Researcher: The target is a nuclear transport factor 2 family protein from a Chloroflexota bacterium.

Target sequence: MGSRRSNMAEAGTKLSLDQKIQTIRDGFEAFKRGDLKAVAELFTDDAVWHGRGSTKFGGDFKGKDAVMGNMAQFAQTFQDIRLDIHDILANDKHVVALVNSSVKRDGKTYPDQQTFVFHLNDRGKTTETWVASDTEQLKKSLES

Starting minibinder: MKLTKKELQELWDEFKVILPELQKAVGGLSKKARRALGKSLFSQFKKDPKGVVQMLREVRADQ

Modeller: All structures and binding outcomes here are computer predictions, not measurements.

Researcher: What does Asp62→Glu do in the binder's third helix?

Modeller: Asp62 hydrogen-bonds to the target's His94 and His119 and rests against Trp130, near the like-charged Glu128. The mutant is predicted to bind worse. Glutamate keeps those contacts, but binder Val26 loses touch with target Asn91, so the longer side chain may shift the binder.

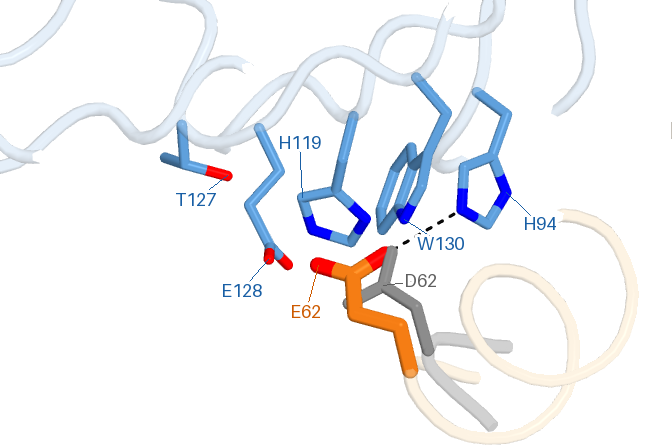
Asp62→Glu, with the old side chain gray, the new one orange, and target residues including His94, His119 and Trp130 blue. These views use one predicted model apiece and draw its polar contacts as dashes; the discussion ignores those that don't recur across predictions.

Researcher: And Asp62→Val, at the same histidine-facing position?

Modeller: This is expected to be a far weaker binder, with no reliable placement on the target. Valine's side chain cannot hydrogen-bond, so the site probably needs both aspartate's polarity and its length.

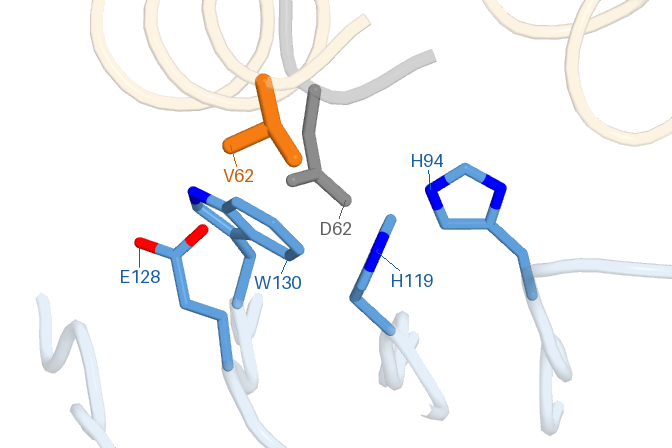
Asp62→Val beside target His94, His119, Glu128 and Trp130.

Researcher: What about Met55→Val + Val59→Ile in that helix?

Modeller: Met55 touches target Trp130 and Ala132, while Val59 touches Val117 and Trp130. Together the mutations are predicted to be harmful. The bound arrangement is uncertain, and neither can be blamed alone.

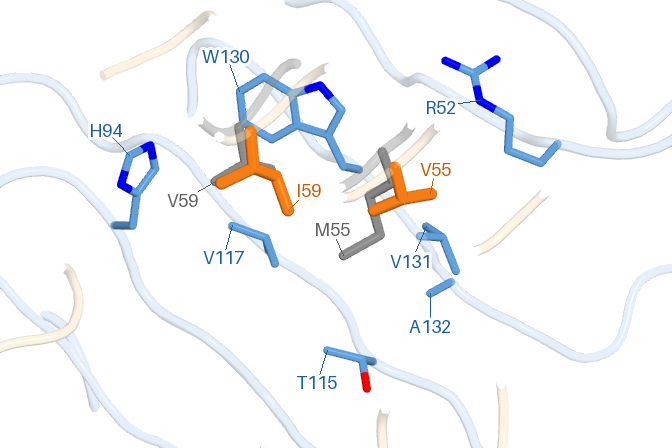
Met55→Val + Val59→Ile near target Val117, Trp130 and Ala132.

Researcher: How does Val59→Leu fare against the target's Val117 and Trp130?

Modeller: It is predicted to bind worse, so the start remains the best design so far. Leucine keeps both partners. Binder Leu29 and Met55 gain contacts with target Leu89 and Val117 respectively, while binder Val26 loses Asn91. These mixed changes don't clearly explain the decline.

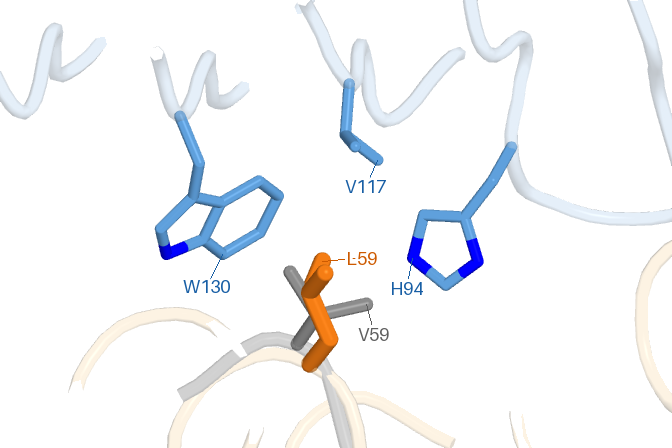
Val59→Leu with target His94, Val117 and Trp130.

Researcher: What happens with Ser40→Gln in the second helix?

Modeller: Ser40 only grazes target Leu98 and Thr115. The mutant is expected to be a much stronger binder and becomes the best design so far. Glutamine lies against Leu98 and hydrogen-bonds to the target's His86, Thr115 and Gln114 backbone. Its length probably brings the amide to polar groups on the strands that serine cannot reach.

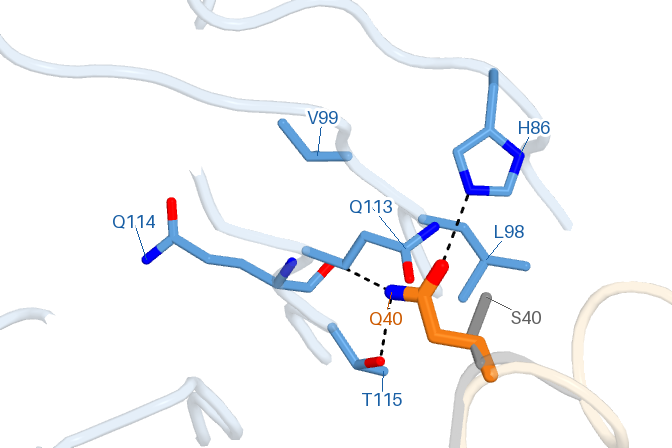
Ser40→Gln among target His86, Leu98, Gln114 and Thr115.

Researcher: With Gln40 in place, what does Leu29→Ser do?

Modeller: Leu29, in the loop between the first two helices, has no consistent contact with the target. The mutation is predicted to be helpful and is carried forward. Serine makes no steady contact in this comparison either, so the contacts leave the gain unexplained.

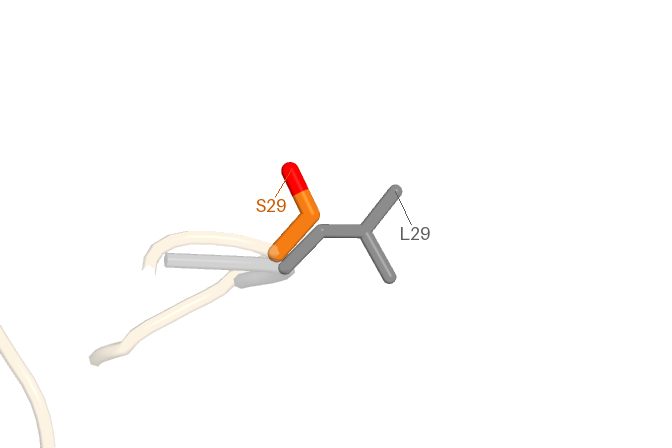
Leu29→Ser, with no target residue close enough to be drawn.

Researcher: And Ala25→Leu + Gln40→Asn?

Modeller: Ala25, in the first helix, bonds through its backbone to target Asn91. Gln40 has its polar network, now including target Gln113. This mutant is predicted to bind far worse. Leu25 keeps the backbone bond, and Asn40 retains Leu98 and the Gln114 backbone but loses the bonds to His86, Gln113 and Thr115. The shorter amide is a plausible cause, though the mutations aren't separated.

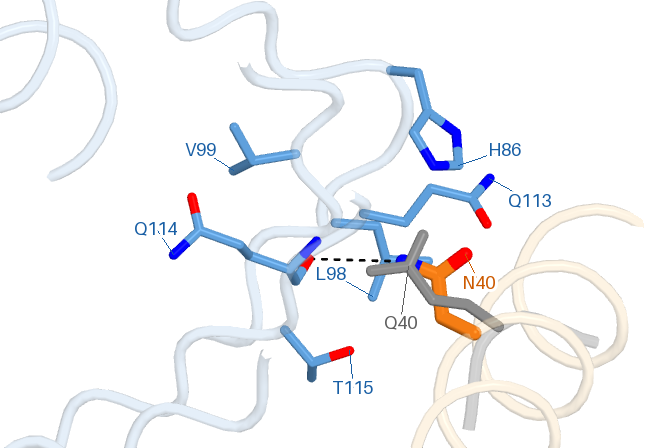
Gln40→Asn with target His86, Leu98, Gln113, Gln114 and Thr115.

Researcher: What about Leu37→Lys in the second helix?

Modeller: Leu37 sits against the target's Leu89 and Leu98. A much weaker binder is expected, and no dependable bound structure emerges. Burying a charge against these leucines is probably costly.

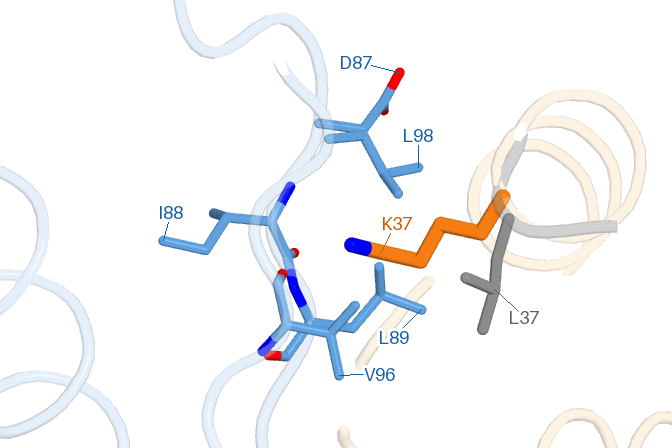
Leu37→Lys laid onto the earlier design's pose, near target Leu89, Val96 and Leu98.

Researcher: How does Val26→Phe + Met55→Phe compare?

Modeller: Val26, in the first helix, touches target Leu89, Ala90 and Val96, with a backbone bond to Ala90. Met55 touches Trp130 and Ala132. The pair is predicted to bind better, giving a new best design so far. Phe26 adds target Asn91 and His94, though that backbone bond goes, and Phe55 adds Thr115, Val117 and Val131. The rings probably cover the strands more fully, but neither earns the credit alone.

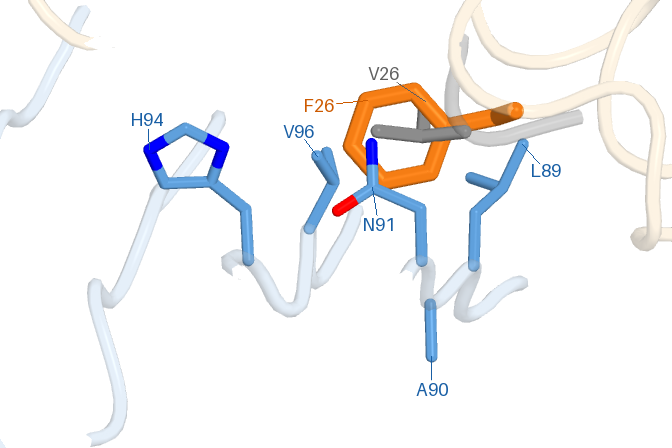
Val26→Phe against target Leu89, Ala90, Asn91, His94 and Val96.

Researcher: Keeping both phenylalanines, what does Ser29→Thr do?

Modeller: Ser29 now touches target Leu89 and hydrogen-bonds to the Ala90 backbone. The swap is predicted to be harmless, without benefit, so serine stays. Threonine touches both residues but lacks the bond, suggesting that it is dispensable.

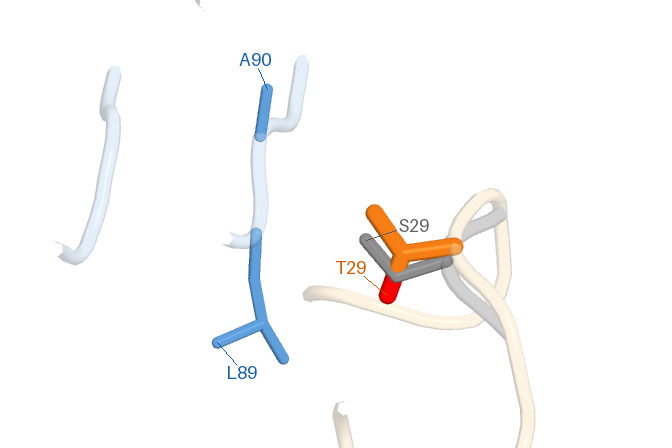
Ser29→Thr beside target Leu89 and Ala90.

Researcher: And Arg34→Lys in the second helix?

Modeller: Arg34 merely brushes target Leu89. Predicted binding is about the same. Lysine is just as peripheral, which probably explains the tolerance, although hydrogen bonds from binder Ser29 to target Ala90 and binder Gln63 to target Lys93 disappear.

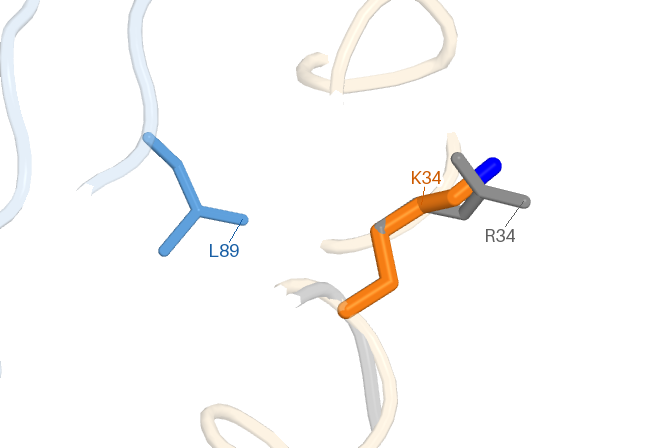
Arg34→Lys near target Leu89.

Researcher: What does Phe26→Ile change?

Modeller: Phe26 spans the target's Leu89, Ala90, Asn91, His94 and Val96. Isoleucine is predicted to be harmful. It loses Ala90 and Asn91, while binder Ser29 loses its hydrogen bond and binder Lys32 its salt bridge to target Asp87. A shorter side chain branching near the backbone may cover this patch poorly.

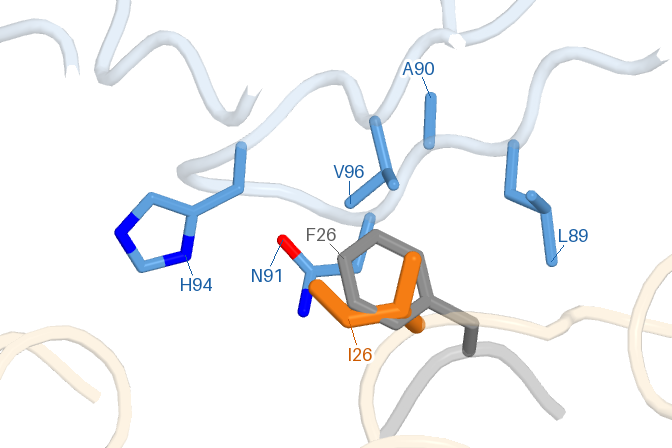
Phe26→Ile with target Leu89, Ala90, Asn91, His94 and Val96.

Researcher: What about Ala25→Tyr + Phe26→Asn?

Modeller: Ala25 supplies the backbone bond to target Asn91, beside the patch Phe26 covers. The mutant is expected to be a weaker binder. Tyr25 preserves the bond, but Asn26 only skims target Leu89, Asn91 and Val96. Lost packing is a likely reason, although tyrosine may contribute.

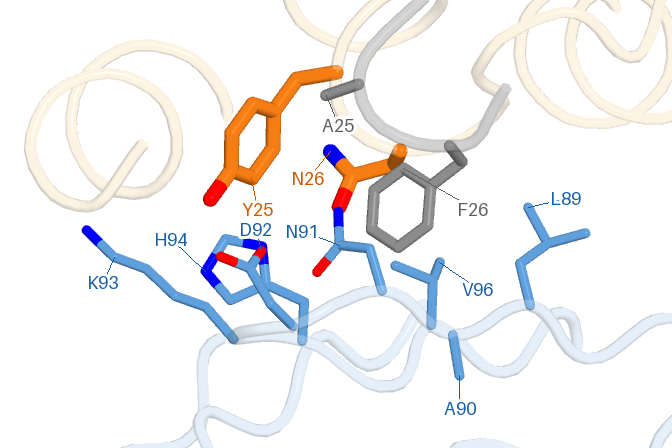
Ala25→Tyr + Phe26→Asn near target Leu89, Asn91, His94 and Val96.

Researcher: And Phe55→Leu?

Modeller: Phe55 contacts target Thr115, Val117, Trp130, Val131 and Ala132. Leucine is predicted to bind about equally well. It gives up Thr115 and Val117, while binder Glu58 regains a hydrogen bond to target Trp130. A ring appears unnecessary here, though Phe55 is retained.

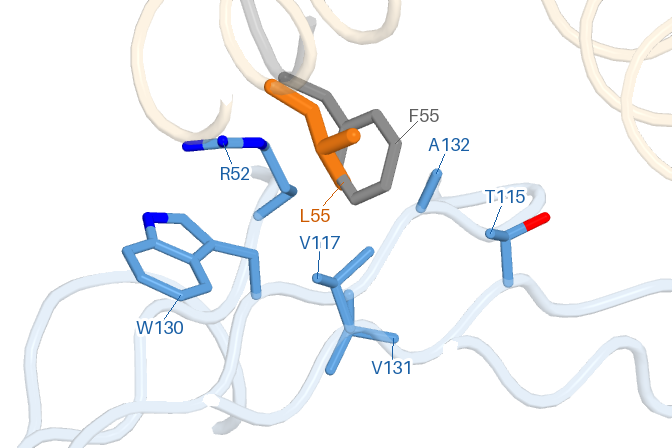
Phe55→Leu among target Thr115, Val117, Trp130, Val131 and Ala132.

Researcher: How does Leu37→Phe + Gln63→Gly fare?

Modeller: Leu37 meets target Leu89 and Leu98, and the binder's terminal Gln63 bonds through its backbone to target Lys93. The combination is predicted to be neutral. Phe37 adds target Val96, while Gly63 loses the bond and hardly reaches Lys93 or His94. The effects could be small or could cancel.

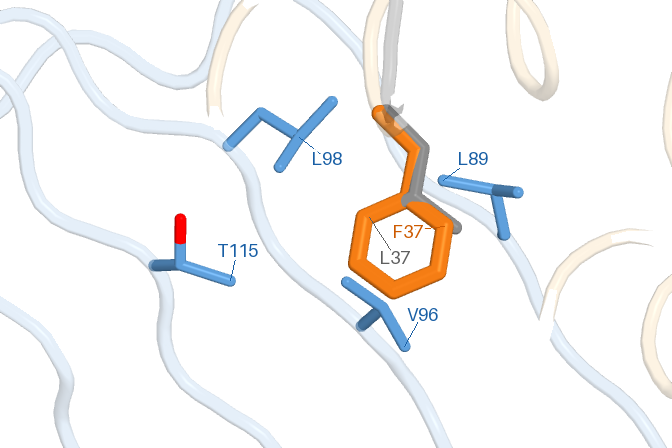
Leu37→Phe against target Leu89, Val96 and Leu98.

Researcher: What about Phe26→Met + Gln63→Leu?

Modeller: Phe26 covers the target patch around Leu89 and Asn91, and Gln63 bonds to Lys93. Little change in binding is expected. Met26 keeps the ring's partners except His94, and Leu63 loses the bond. Methionine may be long and flexible enough to stand in for the ring.

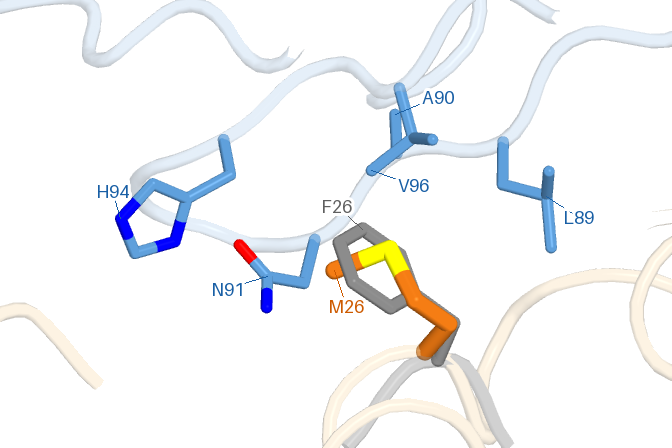
Phe26→Met with target Leu89, Ala90, Asn91, His94 and Val96.

Researcher: And Ser29→Ala + Arg34→Val?

Modeller: Ser29 bonds to the target's Ala90 backbone and touches Leu89, which Arg34 grazes. These mutations are predicted to leave binding much as it is. Ala29 keeps Leu89 without the bond, and Val34 stays marginal. Binder Lys47 loses its salt bridge to target Asp134, and binder Gln63 its bond to Lys93. Small size may matter more than a hydroxyl at position 29.

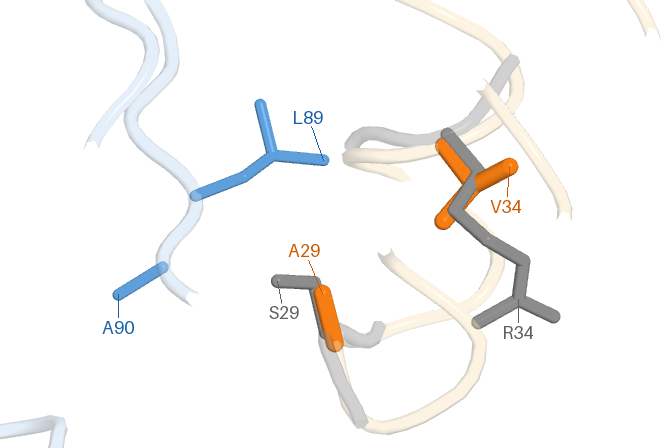
Ser29→Ala + Arg34→Val beside target Leu89 and Ala90.

Researcher: What does Phe26→His do on the target patch around Leu89 and Asn91?

Modeller: It is expected to be a comparable binder. Histidine loses target His94 but keeps Leu89, Ala90, Asn91 and Val96, and hydrogen-bonds to Asn91. Some polarity seems acceptable if the side chain still spans the patch.

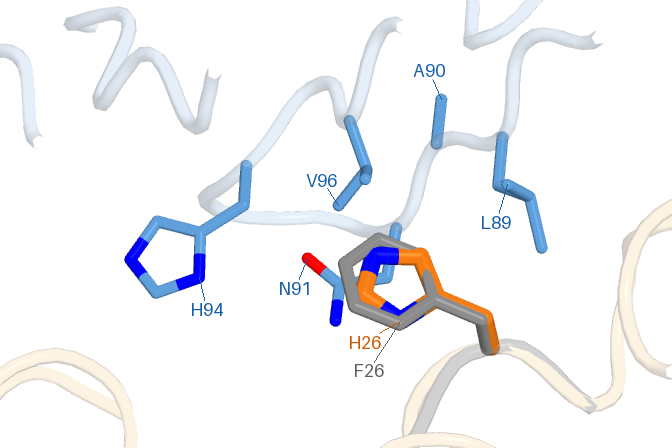
Phe26→His among target Leu89, Ala90, Asn91, His94 and Val96.

Researcher: And Leu37→Met, where leucine meets target Leu89 and Leu98?

Modeller: That is predicted to be harmless, with no real gain. Methionine keeps both contacts and adds target Val96, consistent with a site that accepts various hydrophobic shapes.

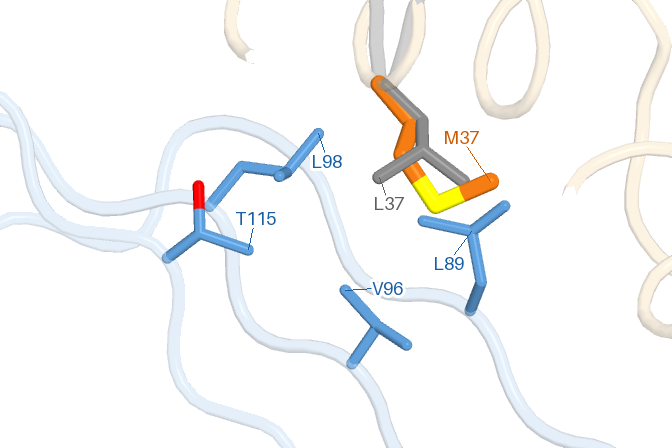
Leu37→Met beside target Leu89, Val96 and Leu98.

Researcher: Which design ranks best overall?

Modeller: The one carrying Val26→Phe + Leu29→Ser + Ser40→Gln + Met55→Phe. It is predicted to bind far better than the start, with a confidently modelled interface.

Its sequence: MKLTKKELQELWDEFKVILPELQKAFGGSSKKARRALGKQLFSQFKKDPKGVVQFLREVRADQ

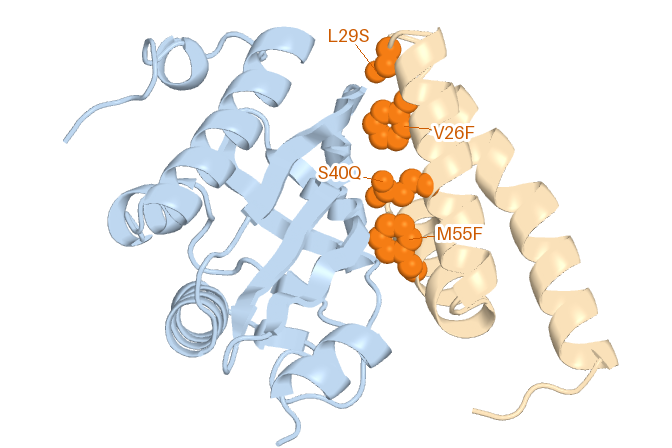
The whole final complex, with the target pale blue, the binder pale orange and side chains that differ from the start as orange spheres.

Researcher: What does this target want from a binder?

Modeller: The predictions favor hydrophobic cover over its strands, together with polar side chains of suitable length. Glutamine at binder position 40 brings the largest gain, reaching target His86, Gln113, Thr115 and the Gln114 backbone. At binder position 62, facing target His94 and His119, aspartate is preferred to glutamate and especially to valine.

Around target Leu89, they favor a hydrophobic residue at binder position 37, such as leucine or methionine, and a ring or long side chain at 26: phenylalanine, histidine or probably methionine. Near target Trp130, phenylalanine or leucine suits binder position 55, and valine suits 59. Small residues suit position 29, while 34 and 63 appear tolerant.

The predictions also argue against lysine at 37, isoleucine at 26 and leucine at 59. Asparagine at 26 or 40, bulky residues at 25, valine at 55 and isoleucine at 59 are suspect too, but each appears only in a paired mutant.